A surface that mixes exposed aromatic rings and greasy patches with charges of both signs poses an awkward chemical problem: a binder has to cover the oily parts without leaving a charge stranded. The CUB domain of mouse low-density lipoprotein receptor-related protein 12 offered such a surface, and the binder here was a nanobody. Every structure and outcome below was computed, and none has been checked by experiment.

The target sequence: CGQWLKYFYGTFNSPNYPDFYPPGSNCTWLIDTGDHRKVILRFTDFKLDGTGYGDYVKIYDGLEENPRKLLRVLTAFDSHAPLTVVSSSGQIRVHFCADKVNAARGFNATYQVD

The starting nanobody: QVQLQESGGGLVQAGGSLRLSCAASAALSSIDLIGWYRQAPGKERAAAAAAEINGGKKAADSVKGRFTISRDNAKNTVYLQMNSLKPEDTAVYYCAALPSSSSPYFYWGQGTQVTVSS

Numbering runs sequentially along each chain, with no antibody scheme. Changes always refer to the nanobody, and each mutant was built on the current lead, initially the starting design.

The first mutant, Leu33 to Ala with Lys58 to Asp, was predicted to bind far less tightly than the start. In CDR1, Leu33 had rested on the target's Val73. In CDR2, the nanobody's Lys58 had hydrogen-bonded to that valine's backbone, lain against target Phe77 and formed a salt bridge with target Asp78. The model could not place the mutant reliably. Lost bulk and a reversed charge were both plausible causes.

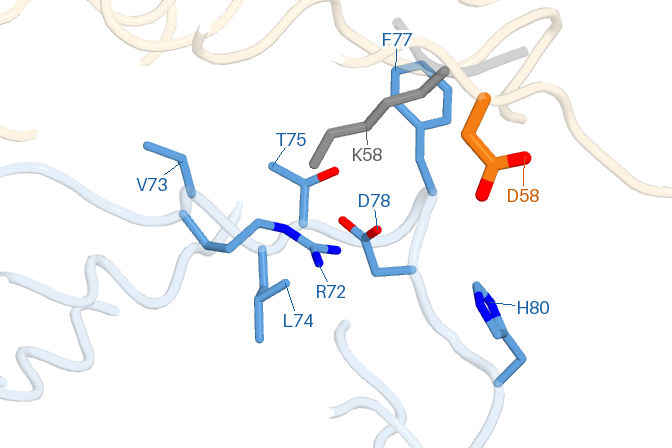
Lys58 to Asp near target Arg72, Val73, Phe77 and Asp78, with the old side chain gray, the new one orange and target residues blue. In every panel, a dashed line is a polar contact in that particular model; some don't hold up in repeat predictions, and the text doesn't count them.

Leu33 to Lys, on its own, greatly weakened predicted binding. The leucine's contact with target Val73 gave way to no dependable binding arrangement at all, probably because a charged amine makes a poor neighbor for a valine.

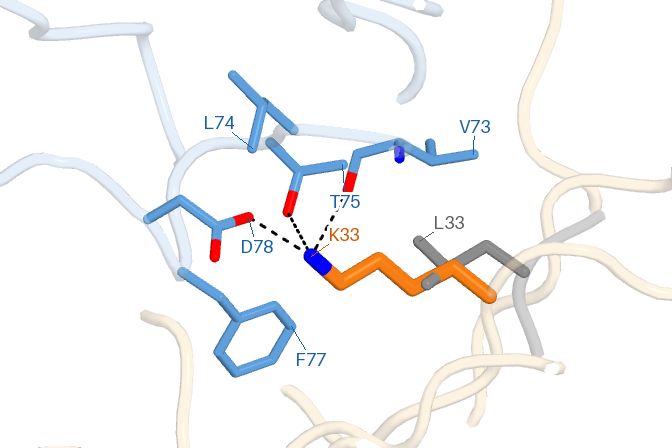
Leu33 to Lys beside target Val73, Leu74 and Thr75.

The way I see it, Leu33 to Ile with Leu98 to His was a predicted loss for binding. Isoleucine still met target Val73. In CDR3, Leu98 had leaned on the target's Tyr56 and Lys58; histidine kept the tyrosine contact but hydrogen-bonded to the lysine instead. Either altered shape or added polarity could have been responsible.

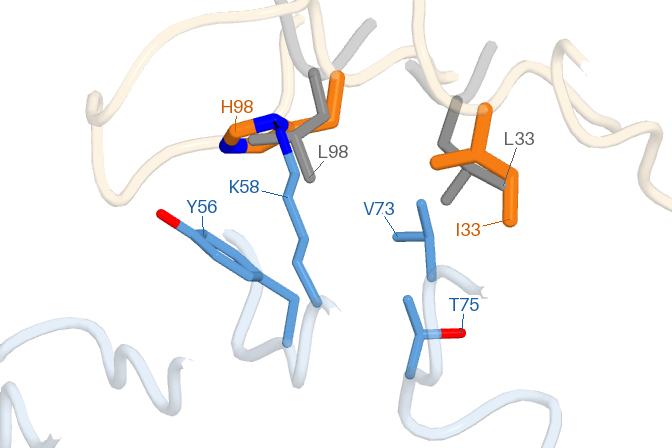
Leu98 to His and Leu33 to Ile, with target Tyr56, Lys58 and Val73.

Under Ala59 to Val and Ser100 to Phe, computed affinity went down. Position 59 in CDR2 only grazed target Phe77, before and after. In CDR3, the phenylalanine kept serine's contact with target Pro67 and also reached target Glu65. A greasy ring beside a carboxylate may have been unhelpful, though neither change was tested alone.

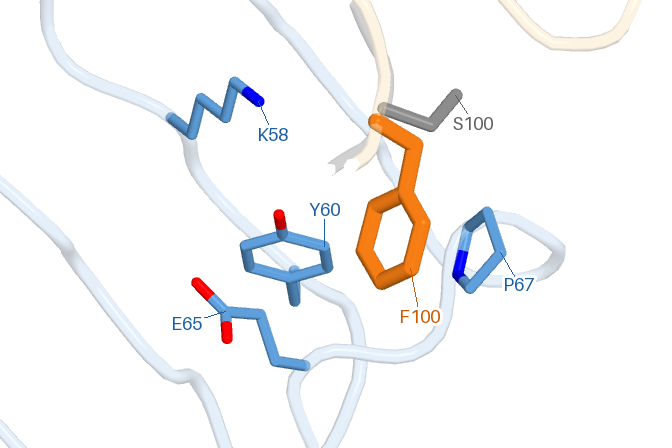
Ser100 to Phe near target Glu65 and Pro67.

The mutant combining Asp32 to Val and Lys58 to Ile was expected to bind much less tightly than the current lead. Asp32, in CDR1, had formed a salt bridge with the target's Lys58, while the nanobody's own Lys58 had paired with target Asp78. Hydrocarbon side chains could sustain neither pairing, and no convincing complex emerged.

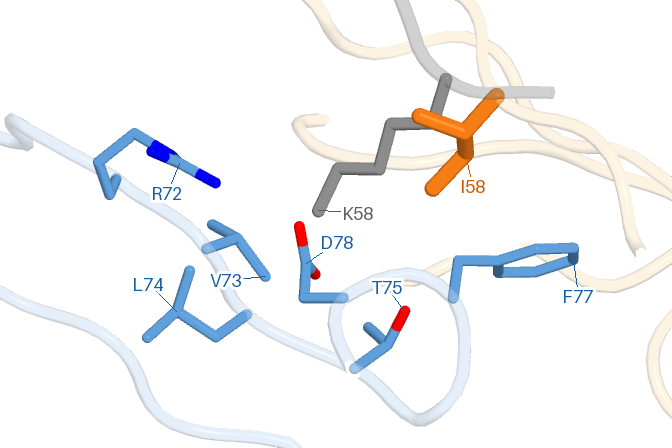
Lys58 to Ile among target Arg72, Val73, Phe77 and Asp78.

Pro104 to Thr left predicted binding about unchanged. This CDR3 proline had only brushed the target's Gly54, Tyr56 and Cys97. Threonine settled against the cysteine and made a backbone hydrogen bond to the tyrosine, but the closer contact brought no clear benefit, and the change was set aside.

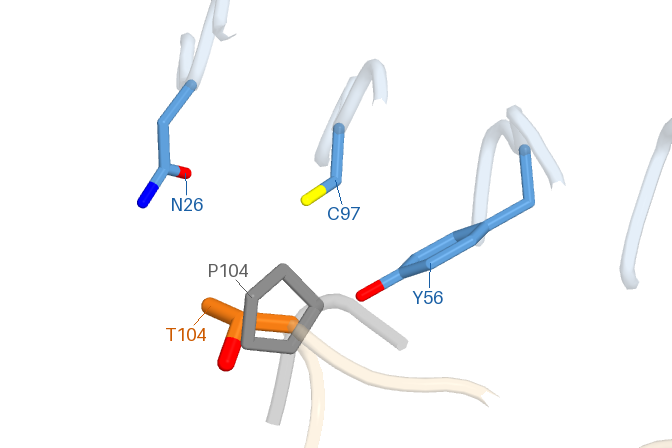
Pro104 to Thr near target Tyr56 and Cys97.

I read Gly56 to Ile as a predicted gain for binding. The CDR2 glycine had made no lasting contact, whereas isoleucine lay against target Arg72, whose hydrocarbon stem can make a good nonpolar partner. Elsewhere, the nanobody's Ser102 gained a hydrogen bond to target Glu65. This mutant became the current lead.

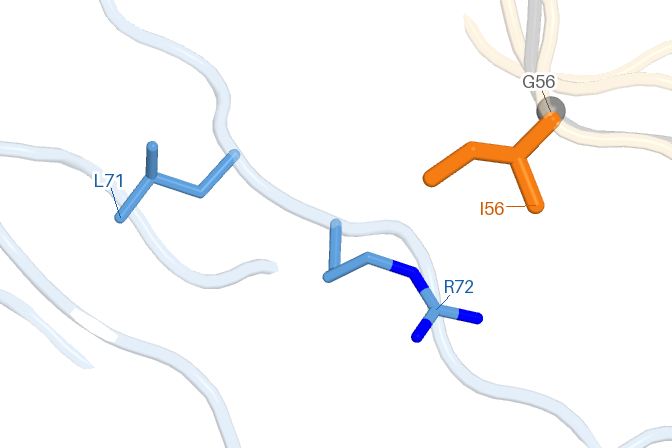
Gly56 to Ile beside target Leu71 and Arg72.

With Ser103 to Val, modelled affinity went up. Both residues made the same backbone hydrogen bond from CDR3 to target Tyr56. The nanobody's Ser100 gained a backbone bond to target Lys58, while its Glu52 stopped packing against target Arg72. These contacts offer no clear explanation, although a branched valine might have steadied the loop. The change was carried forward.

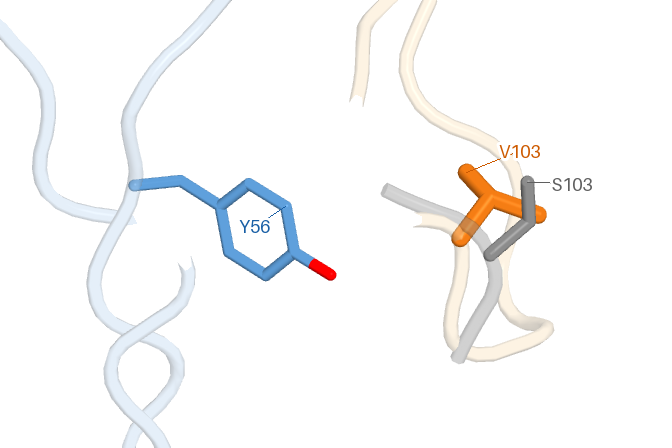
Ser103 to Val beside target Tyr56.

The Ile53 to Arg mutant was predicted to bind about as tightly as the current lead. In CDR2, a glancing contact with target Leu70 was replaced by a hydrogen bond to the backbone of target Pro67. Such a bond may have been worth little more than one to water, and isoleucine stayed.

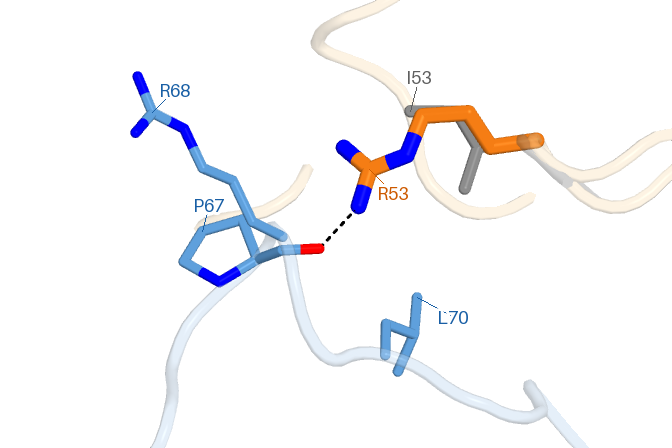
Ile53 to Arg near target Pro67, Arg68 and Leu70.

Asp32 to Lys sharply weakened binding in the model. The aspartate had nestled against the target's Leu70 and Lys58, pairing with the latter's charge. The mutant found no credible placement, as one might expect when a salt bridge is replaced by facing positive charges.

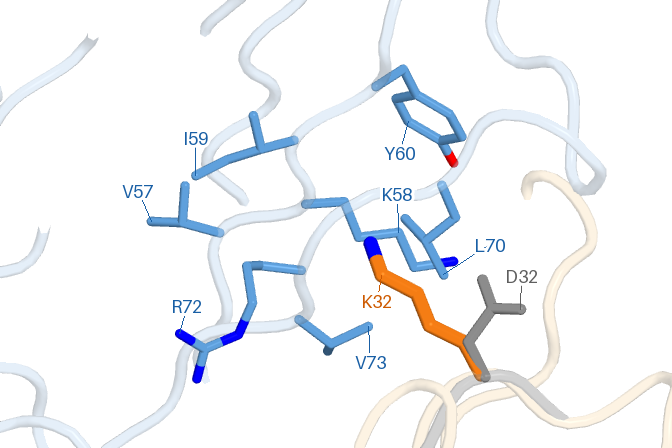
Asp32 to Lys, laid onto the earlier design's pose, with target Lys58, Leu70 and Arg72.

To my eye, Tyr105 to Phe was a non-event for predicted binding. Either ring in this CDR3 position rested on target Tyr53, suggesting that the hydroxyl contributed little. The current lead kept its tyrosine.

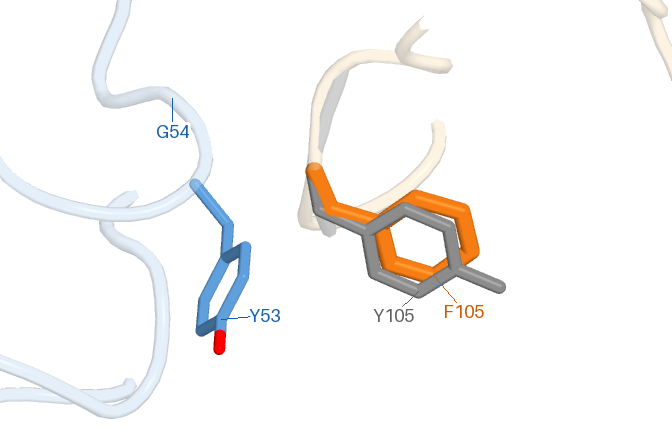
Tyr105 to Phe beside target Tyr53 and Gly54.

Under Ser101 to Gly, computed affinity held steady. The CDR3 serine had scarcely reached target Lys58. Glycine made a backbone hydrogen bond to it, but the neighboring Ser100 lost its own, so the loop seemed merely to trade one for the other. The change was not kept.

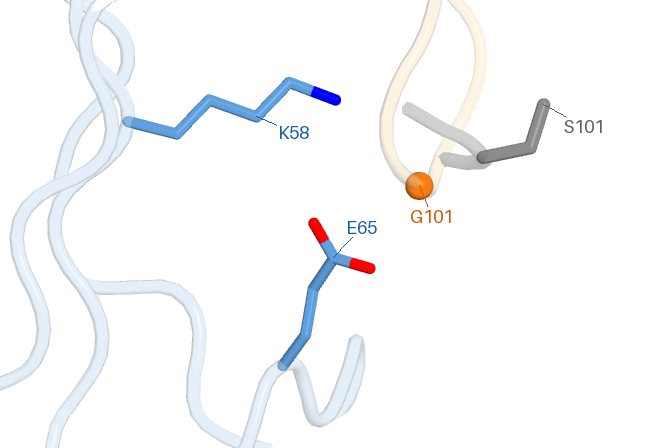
Ser101 to Gly near target Lys58 and Glu65.

The mutant pairing Ala50 to Phe with Pro104 to Thr was predicted to bind more tightly than the current lead. In CDR2, alanine had touched target Phe77; the larger ring covered target Thr75 as well. Thr104 again engaged the target's Tyr56 and Cys97.

The framework contacts shifted too. Nanobody Arg45 and Ala47 formed backbone-to-backbone hydrogen bonds with target Gly52 and Gly50, respectively, and nanobody Glu44 left target Thr51 to bond with target Asn102. Nanobody Tyr37 lost touch with target Phe77, and Ser100 gave up its backbone bond. Since Thr104 alone had been neutral in an earlier lead, I suspect the added ring mattered, but the two may have cooperated. Both were carried forward.

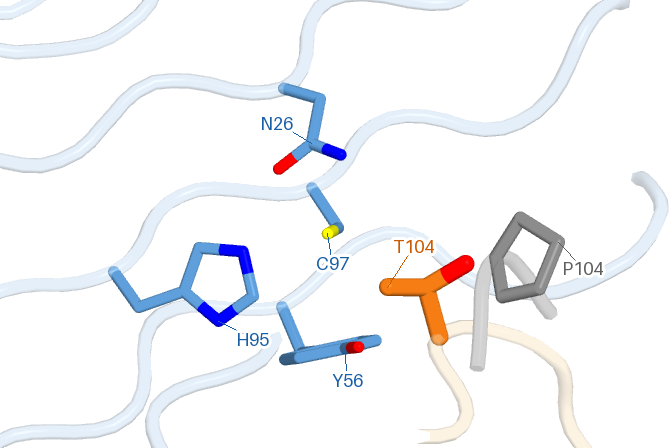
Pro104 to Thr with target Tyr56, His95 and Cys97.

Glu52 to Asp cut predicted binding severely. This CDR2 glutamate had formed a salt bridge with target Arg72 and a hydrogen bond to the backbone of target Val73. Aspartate, with the same charge but one methylene fewer, held no stable contact, and the nanobody's Phe50, Ile56 and Lys58 each lost some packing. Reach evidently mattered here.

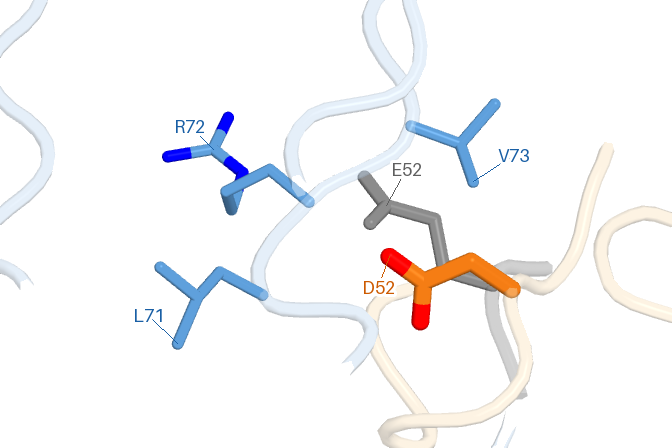
Glu52 to Asp near target Leu71, Arg72 and Val73.

As I see it, Leu98 to Ile with Ser100 to Gln was a loss for modelled binding. Isoleucine kept target Tyr56 but no longer met target Lys58, while glutamine touched target Pro67 just as serine had. The nanobody's Phe106 also slipped off Tyr56. Both replacements of Leu98 thus gave up packing on the lysine, a suggestive pattern, though each came with a second change.

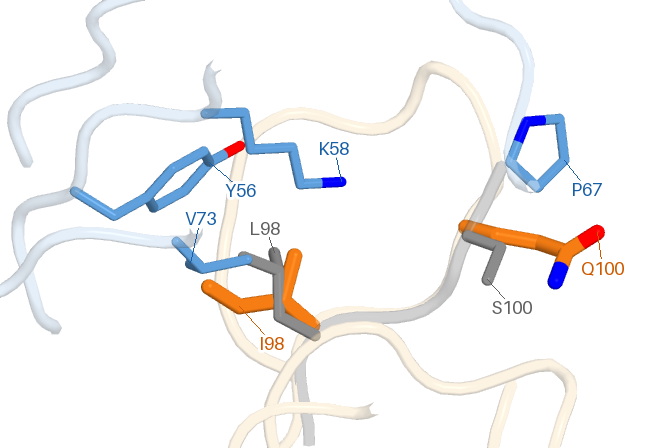
Leu98 to Ile and Ser100 to Gln, with target Tyr56, Lys58 and Pro67.

Under Phe106 to Leu, expected affinity fell. The CDR3 ring had lain across the target's Gly54 and Tyr56, whereas leucine met target Tyr53 instead. New packing appeared elsewhere, but the framework hydrogen bonds to target Gly50, Gly52 and Asn102 disappeared. A flat ring may have helped seat that whole side of the nanobody.

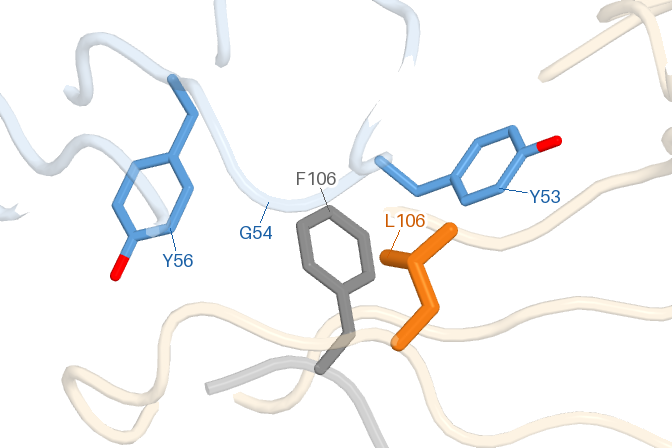
Phe106 to Leu among target Tyr53, Gly54 and Tyr56.

The Leu33 to Gln mutant was predicted to bind far less tightly than the current lead. Glutamine still touched target Val73, yet those same framework hydrogen bonds were lost, despite some new CDR3 packing. As with lysine, a polar tip seemed ill suited to this greasy spot.

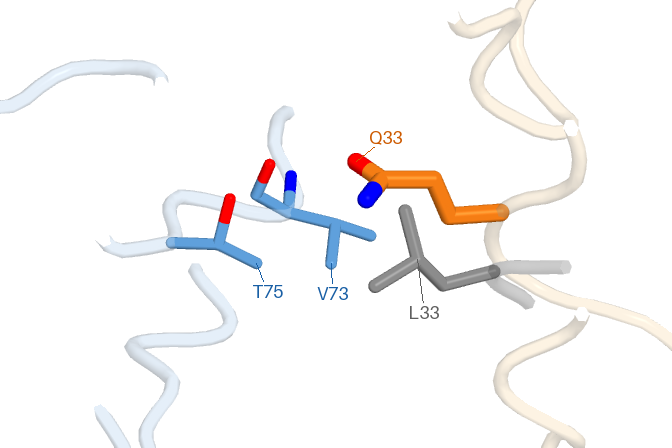
Leu33 to Gln beside target Val73 and Thr75.

Lys58 to His greatly weakened computed binding. Histidine retained the contact with target Phe77 but lost the salt bridge to target Asp78, the bond to target Val73's backbone and the packing on target Thr75. The nanobody's Phe50 and Ala60 lost contacts too. Despite sitting near the like charge of target Arg72, lysine apparently supplied a long, positively tipped arm that histidine, aspartate and isoleucine could not imitate.

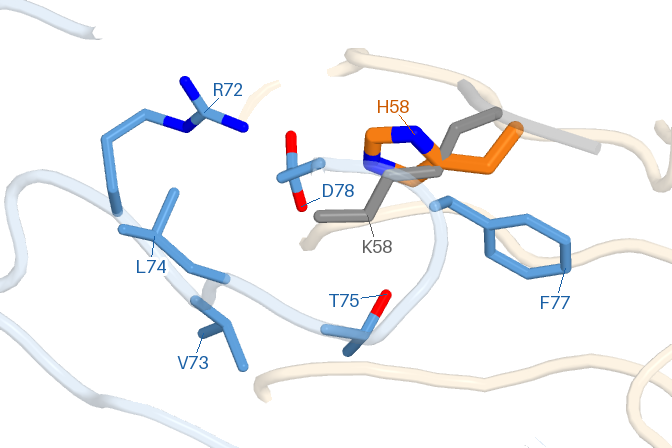
Lys58 to His among target Val73, Thr75, Phe77 and Asp78.

The best design overall carried Ala50 to Phe, Gly56 to Ile, Ser103 to Val and Pro104 to Thr. It was predicted to bind far better than the start, with a confidently modelled interface.

Its sequence: QVQLQESGGGLVQAGGSLRLSCAASAALSSIDLIGWYRQAPGKERAAAAFAEINGIKKAADSVKGRFTISRDNAKNTVYLQMNSLKPEDTAVYYCAALPSSSVTYFYWGQGTQVTVSS

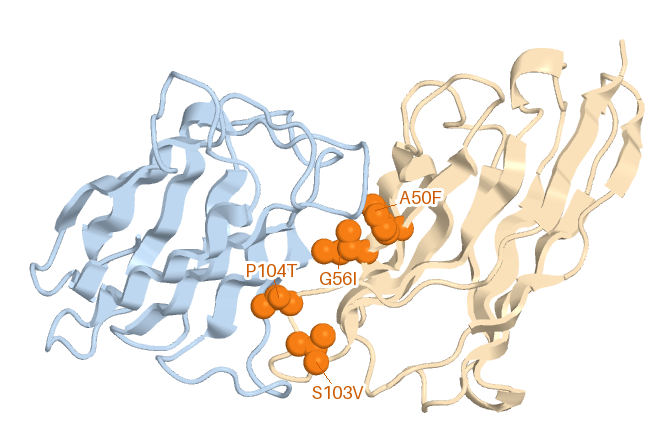
The whole final complex, with the target pale blue, the nanobody pale orange and side chains that differ from the start as orange spheres.

For this target, the predictions favored well-placed charges on the nanobody: Asp32 facing target Lys58, the full length of Glu52 reaching target Arg72, and Lys58 reaching target Asp78. Around them, they favored nonpolar cover, with Leu33 on target Val73, Ile56 on target Arg72 and the Phe106 ring on target Gly54 and Tyr56. Val103 helped for less obvious reasons. The support for Leu98, and for Phe50 over target Thr75 and Phe77 together with Thr104, came from paired changes.

Nanobody positions 53, 101 and 105 tolerated the substitutions tried, and a new hydrogen bond alone was no guarantee of improvement. The predictions argued against reversing, removing or shortening the salt-bridging side chains, putting a polar group at position 33, or trading the ring at 106 for leucine.